# Designing a minibinder against a bacterial IS200/IS605 family transposase

Target sequence: MHSFTGCLVHCVWSTKNRETCLSPDLRERLWPYLGGIAKRNQMKTLAIGGASDHVHILLSLPATSSVAKAMQLLKGNSSKWIREIFPTMHSFGWQALAQNKESLICRVRQLYGGT

Starting binder: QLELLPFMFFGITEKTIKKLVKVAKKLDPNVRVKVKPSEPDEDDDDEENTYNLSLYIRSDVEEELVDEFFEVLVQ

Structure prediction before any mutation:
């Protein structure tokens, strides 16, 4: 017996206007912070990476979660945190979620549990 | 001068580390690797040791490597 247990997703999103503002020091703190947001929301972070203007995240989502909700939580909470913690980044933002086809790219693999 | 991009992997097995590093070295033989033990999940009865892995990959091979990493992780 196999039942749907969730999805493995690969998502990519960018900074607003593709600003190259994610410094190496910021990324070293941001990746674990994103992992923490995911954990608090019942998602498992498998991998996080990226450059000064974008993020890749590989997540395991439970069947009860959607990619849209996951991205809203990750992007919303992380942008607030960046603006609060880094003095020079008080106006920081991610590229808008639903405004541009290229602002969020996701791949999905469905996962099924065994018998 | 190529930028090195940090990619972090959380709570993976030694077998998965070997696969990820092998894939990374195929495209960048000088890839930098950092491994640390991770905290086991108390609900995990398998007693498998898990690790956090950091790979520092070249920016010019980023998209190809991420695709390969995804394929390793879905297996």

Every structure and binding effect described here is a computational prediction, not a measurement.

## Step 1: M8T+E62D+F70I

Problem: The incumbent, our best design so far, is the starting binder. Its Met8 packs against target Glu28, Trp31 and Pro32, Glu62 hydrogen-bonds to target His54 and His56, and Phe70 touches target Leu8, His10, Leu58, Arg107 and Arg109. Does M8T+E62D+F70I improve predicted binding over the incumbent?

Solution: No, it declines. Thr8 keeps only a backbone hydrogen bond to target Ile48, Asp62 makes no steady contact, and Ile70 loses target Leu8 and Arg107. Each smaller side chain probably falls short, though we cannot apportion the blame.

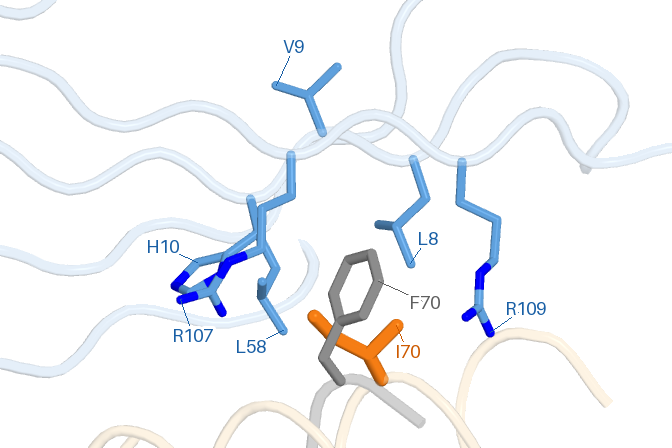
F70I near target Leu8, His10 and Leu58, with the old side chain gray, the new one orange and target residues blue. Each close-up shows one of several predicted models, with close polar atoms joined by dashes; some don't hold up in repeat predictions, and the text doesn't count them.

## Step 2: E39I

Problem: Binder Glu39 sits in a loop, with no lasting target contact. Good or bad for predicted binding: E39I?

Solution: Very bad, and no reliable pose emerges. The contacts do not explain why.

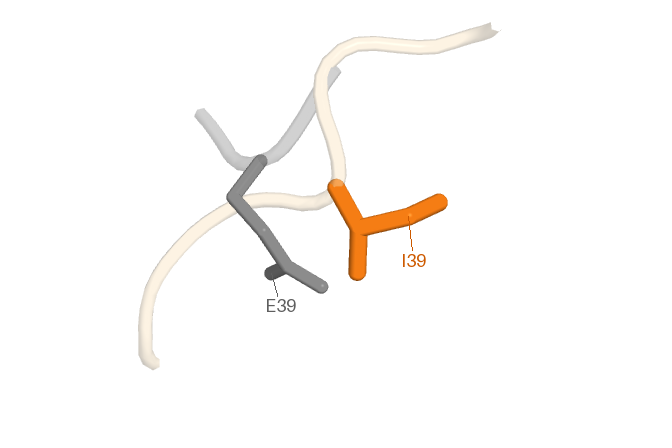
E39I, overlaid on the earlier pose, with no target residue near enough to draw.

## Step 3: F70Q

Problem: Phe70, on the binder's second helix, covers the target patch around Leu8, His10 and Leu58. Is F70Q expected to strengthen binding?

Solution: No, predicted binding weakens. Gln70 touches only target Leu58. A polar amide is probably a poor substitute for a broad ring on this partly hydrophobic surface.

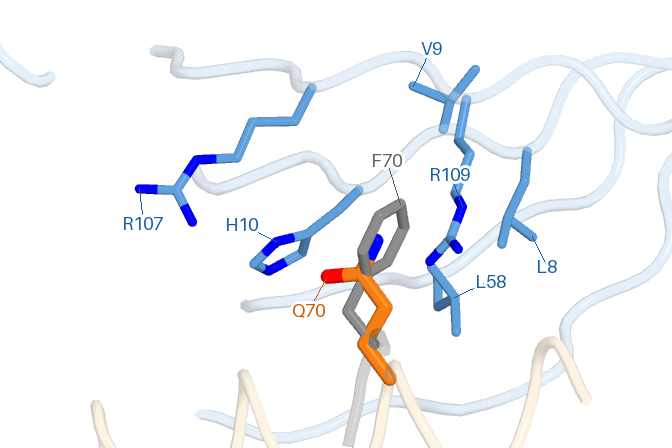
F70Q beside target Leu8, His10, Leu58, Arg107 and Arg109.

## Step 4: F10N

Problem: Phe10, on the binder's first strand, rests against target Thr45 and Ile48 and pairs its backbone with Leu46. Does the F10N version improve on the incumbent's predicted binding?

Solution: No, the two are on a par. Asn10 keeps the pairing and hydrogen-bonds to target Thr45, including its backbone, which may offset the lost packing. We keep Phe10.

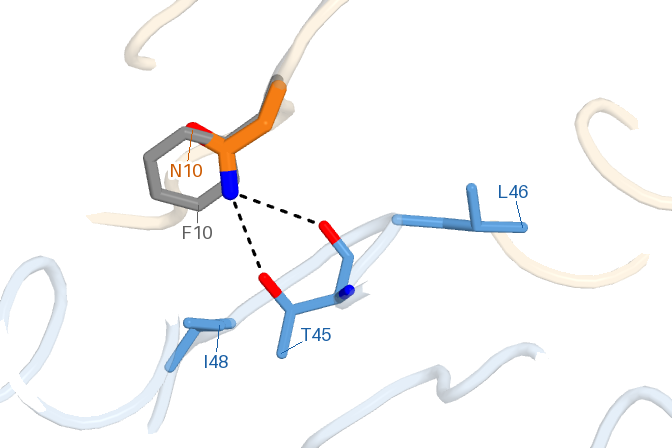
F10N beside target Thr45, Leu46 and Ile48.

## Step 5: F9I

Problem: Binder Phe9 packs against target Ala47. Good or bad for modelled binding: F9I?

Solution: Very bad, with no trustworthy placement of the binder. Alanine's small side chain may leave space that a ring fills better than branched isoleucine, but without a pose this is conjecture.

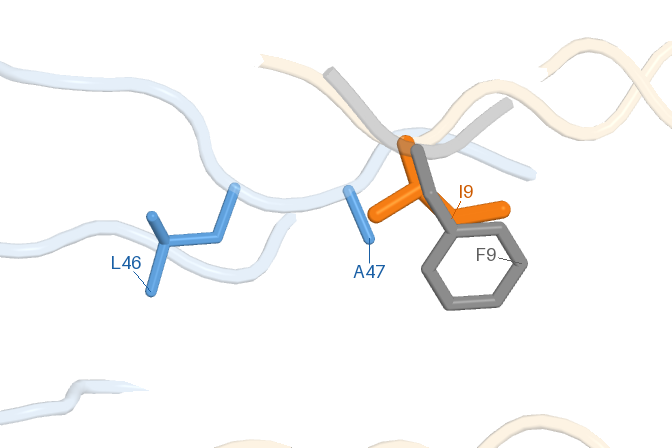
F9I beside target Leu46 and Ala47.

## Step 6: L5M+F9W+E71Q

Problem: Binder Leu5 lies against target Gly50 and Ala51, Phe9 touches target Ala47, and Glu71 forms a salt bridge with target Arg109. Does L5M+F9W+E71Q strengthen computed binding?

Solution: No, it gets weaker. Trp9 keeps target Ala47 and adds Leu58, but Met5 loses Ala51 and neutral Gln71 gives up the salt bridge. The losses may outweigh the gain, though no mutation is isolated.

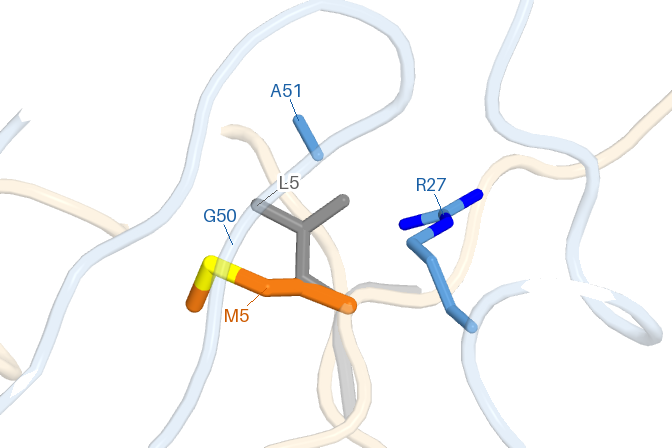
L5M beside target Arg27, Gly50 and Ala51.

## Step 7: E3D+F9K+E62L

Problem: Binder Glu3 forms a salt bridge with target Arg27, Phe9 covers target Ala47, and Glu62 bonds to target His54 and His56. Compared with the incumbent, does E3D+F9K+E62L improve predicted binding?

Solution: No, it declines sharply, and the pose is uncertain. Shortening an acid, putting charge at a nonpolar contact and removing a hydrogen-bond acceptor could each contribute.

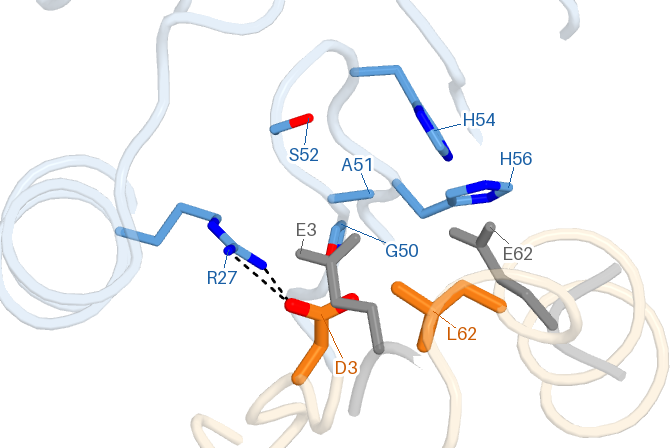
E62L and E3D, with target Arg27, Ser52, His54 and His56.

## Step 8: E3F

Problem: Consider binder Glu3 alone, with its salt bridge to target Arg27. Good or bad for predicted binding: E3F?

Solution: Very bad, and no dependable pose is found. Phenylalanine offers neither negative charge nor side-chain hydrogen bonds, which this polar site plausibly needs.

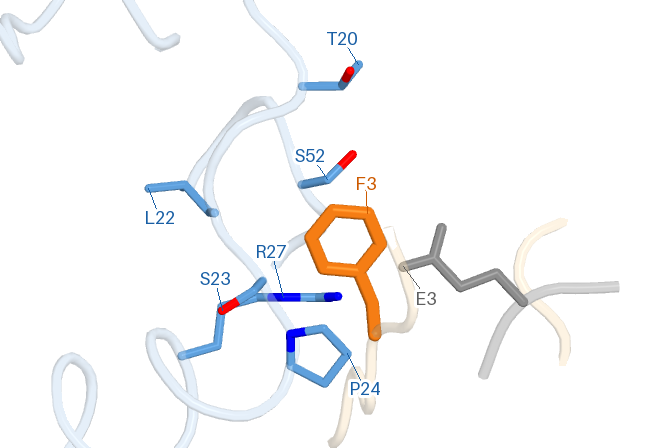
E3F, overlaid on the earlier pose, near target Pro24, Arg27 and Ser52.

## Step 9: F70L

Problem: Binder Phe70 spans target Leu8, His10, Leu58, Arg107 and Arg109. Does F70L strengthen modelled binding?

Solution: No, it weakens. Leu70 keeps both target leucines but misses the histidine and the arginines. Together with the glutamine and isoleucine variants, this suggests that the ring's breadth matters as well as its hydrophobicity.

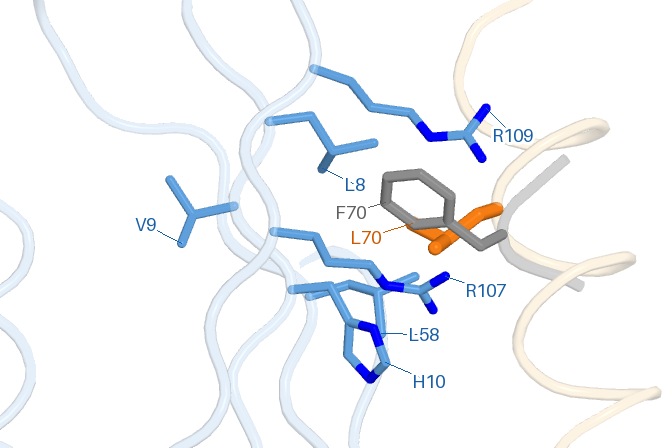
F70L beside target Leu8, His10, Leu58, Arg107 and Arg109.

## Step 10: L5V

Problem: Leu5, on the binder's first strand, touches target Gly50 and Ala51. Does the L5V version bind better than the incumbent in the prediction?

Solution: Yes, predicted binding improves, and this becomes the incumbent. Val5 keeps both contacts, while binder Pro6 gains a backbone hydrogen bond with target Gly50. Valine favors extended strands and may help the backbones align.

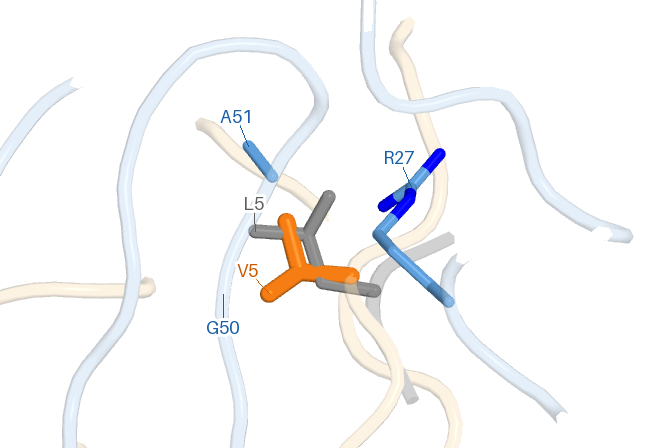
L5V beside target Arg27, Gly50 and Ala51.

## Step 11: E3Y+F7M+F9L

Problem: Binder Glu3 now engages target Arg27 and the Ser52 backbone. Phe7 lies on target Gly49 and His56, and Phe9 on target Ala47. Good or bad for computed binding: E3Y+F7M+F9L?

Solution: Very bad, leaving the binder without a credible pose. Positions 3 and 9 have each proved sensitive alone, so we learn little about Met7.

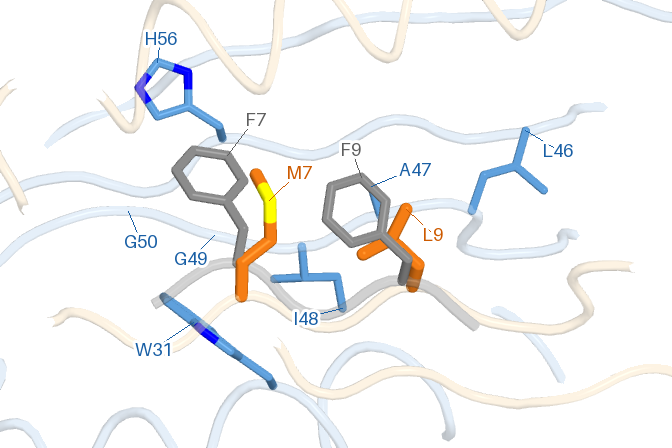
F7M and F9L near target Ala47, Gly49 and His56.

## Step 12: E3S

Problem: Binder Glu3 reaches both Arg27 and the Ser52 backbone on the target. Is E3S predicted to strengthen binding?

Solution: No, predicted binding gets weaker. Ser3 holds no steady contact. Polarity alone seems insufficient, and glutamate's length and charge probably both help.

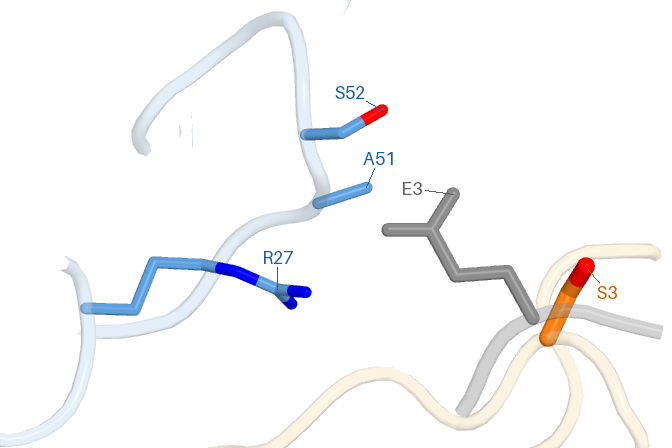
E3S beside target Arg27, Ala51 and Ser52.

## Step 13: P6E+F10R+L73H

Problem: Binder Pro6 touches target Arg27 and bonds through its backbone to Trp31 and Gly50. Phe10 packs on target Thr45 and Ile48, while Leu73 grazes target Leu8, Leu46, Ala47 and Leu58. Does P6E+F10R+L73H improve on the incumbent's predicted binding?

Solution: No, it falls steeply. Glu6 bonds to target Trp31 and His73 meets target Leu46 and Leu58, but Arg10 loses the backbone pairing with Leu46, and binder Met8 slips off target Glu28 and Pro32. A loosened strand may be responsible, though we cannot single out a mutation.

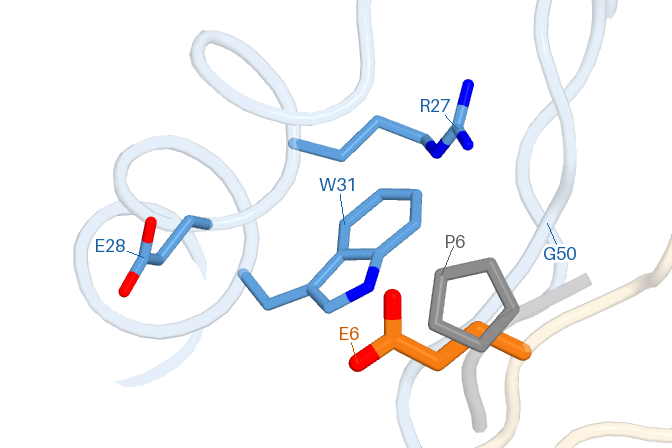
P6E beside target Arg27, Glu28, Trp31 and Gly50.

## Step 14: M8F

Problem: Binder Met8 nestles against Glu28, Trp31 and Pro32 of a target helix. Good or bad for modelled binding: M8F?

Solution: Bad. Phe8 keeps the backbone bond to target Ile48 but packs only against Trp31. A rigid ring probably fits this space less well than an aliphatic chain.

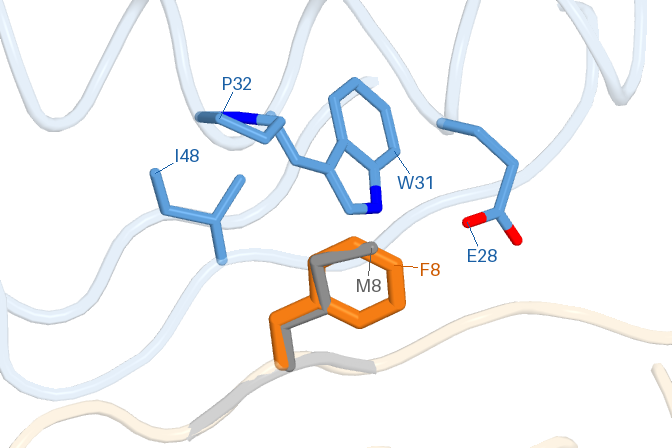
M8F beside target Glu28, Trp31, Pro32 and Ile48.

## Step 15: P6T

Problem: Binder Pro6 rests on target Arg27, its backbone bonded to target Trp31 and Gly50. Does P6T strengthen predicted binding?

Solution: Yes, it does, and Thr6 joins Val5 in the incumbent. It retains the backbone bonds and adds side-chain hydrogen bonds to target Arg27 and Trp31, while binder Leu4 gains a backbone bond to Arg27. A strand-friendly residue with a hydroxyl seems to suit this spot, even though binder Phe7 loses target His56 and Met8 loses target Glu28.

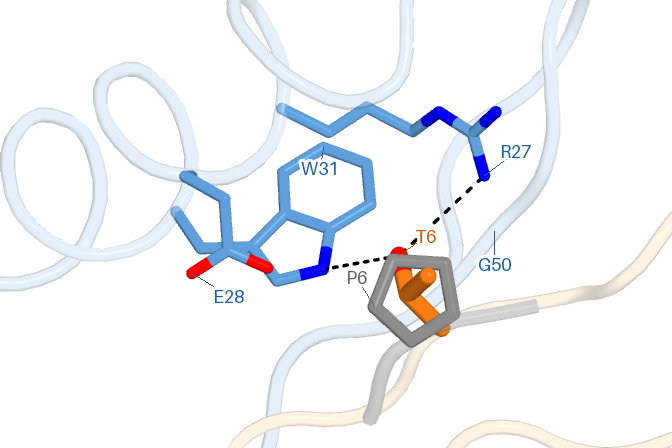
P6T beside target Arg27, Glu28, Trp31 and Gly50.

## Step 16: V74L

Problem: Val74, near the end of the binder's second helix, touches target Leu8. Does the V74L version improve predicted binding over the incumbent?

Solution: No, it is on a par. Leu74 keeps target Leu8 and also reaches Arg109, but that contact apparently adds little. Val74 stays.

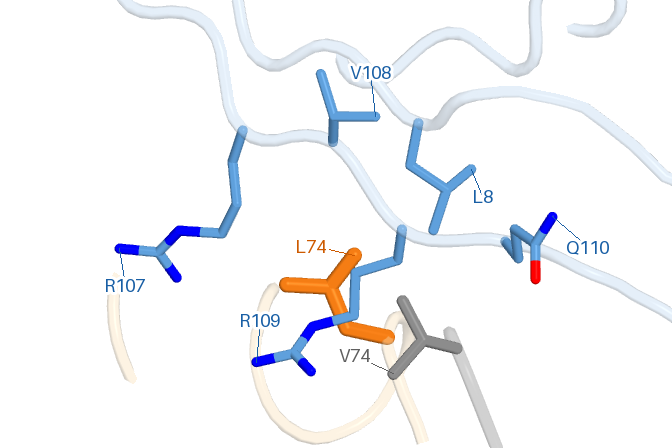
V74L near target Leu8, Arg107 and Arg109.

## Step 17: D45P

Problem: Asp45, in a binder loop, makes no steady target contact. Good or bad for computed binding: D45P?

Solution: Neither good nor bad. Pro45 makes none either, and the loop seems to tolerate it. The incumbent stands.

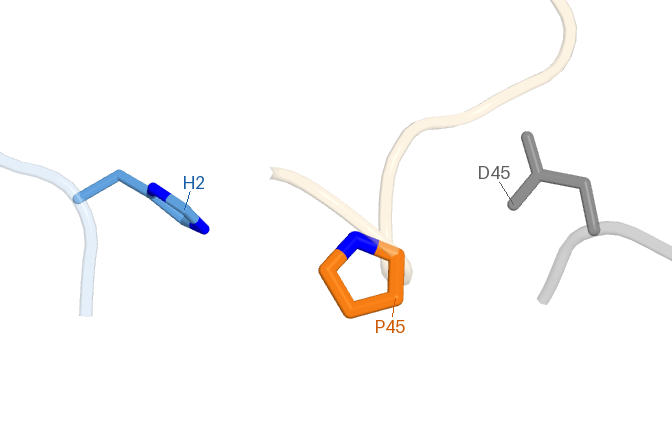
D45P near target His2, with the old binder overlaid on the new pose.

## Step 18: F9L+Y56R+D67N

Problem: Binder Phe9 covers target Ala47, Tyr56 on the third strand hydrogen-bonds to target Glu28, and Asp67 forms a salt bridge with target Arg107. Is F9L+Y56R+D67N expected to strengthen binding?

Solution: No, predicted binding gets much weaker. Leu9 still touches target Ala47, but Arg56 finds no steady partner and Asn67 keeps only a hydrogen bond to target Arg107. Binder Thr6 also loses its bond to target Arg27. The missing ring and weakened polar contacts may all contribute.

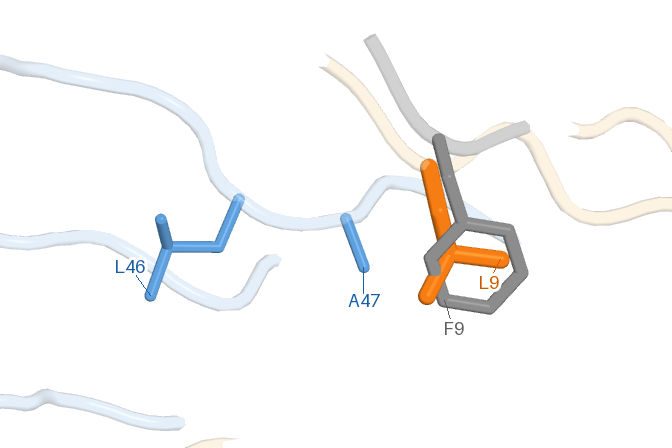
F9L beside target Leu46 and Ala47.

## Step 19: V5L+M8L+V74L

Problem: Binder Val5 touches target Gly50, Met8 packs against target Trp31 and Pro32, and Val74 meets target Leu8. Compared with the incumbent, does V5L+M8L+V74L improve predicted binding?

Solution: Yes, it improves, and all three mutations are kept. Binder Leu8 and Leu74 preserve those contacts, while Leu5 only brushes target Arg27, Gly50 and Ala51. Binder Leu4 gains target Pro24, and Phe10 trades target Pro32 for Gly35. The strand may sit better, but the credit belongs to the combination: earlier, V74L alone was neutral and valine beat leucine at position 5.

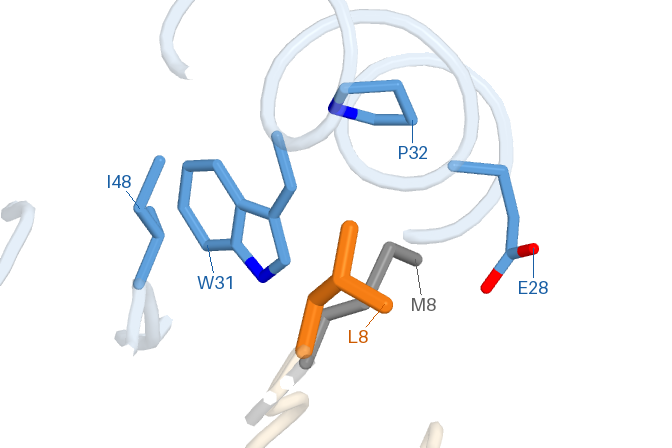
M8L beside target Glu28, Trp31, Pro32 and Ile48.

## What the target wants from a binder

The best design overall is: QLELLTFLFFGITEKTIKKLVKVAKKLDPNVRVKVKPSEPDEDDDDEENTYNLSLYIRSDVEEELVDEFFEVLLQ

With position 5 back to leucine, it differs from the start by P6T+M8L+V74L. Its predicted binding is far better, and its interface is modelled with confidence.

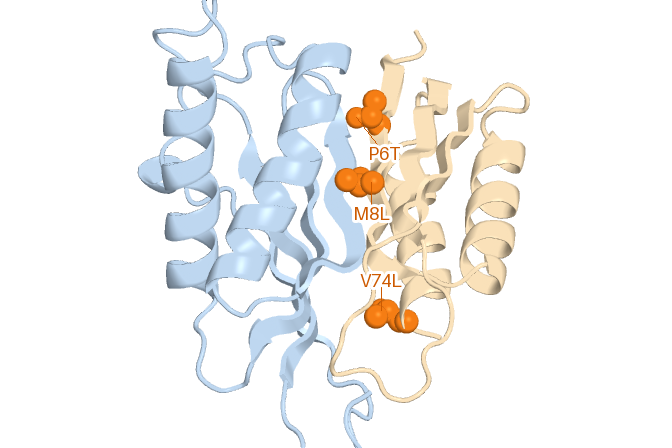
The final complex, with the target pale blue, the binder pale orange and side chains that differ from the start as orange spheres.

The predictions favor a binder strand whose positions 6, 8 and 10 pair with the backbone of target Gly50, Ile48 and Leu46. Along it, they favor threonine at 6 for target Arg27 and Trp31, leucine or methionine at 8 for Trp31 and Pro32, and phenylalanine at 9 over Ala47. Phe7 covers target Gly49 but was never varied alone. Position 10 accepts phenylalanine or asparagine, and position 5 valine or leucine, depending on context.

Glutamate is favored at binder position 3, although in the final model it bonds to target Ser52, has no salt bridge to Arg27 and sits near the like charge of Asp53. On the binder's helix, the predictions favor Phe70 over target His10 and Leu58, valine or leucine at 74 and, less certainly, Glu62 for target His54 and His56.

They disfavor replacing Glu3, giving up the ring at 9 or 70, putting phenylalanine at 8 and combinations that break the strand pairing. They also disfavor isoleucine at 39, a reminder that a residue away from the interface can still matter.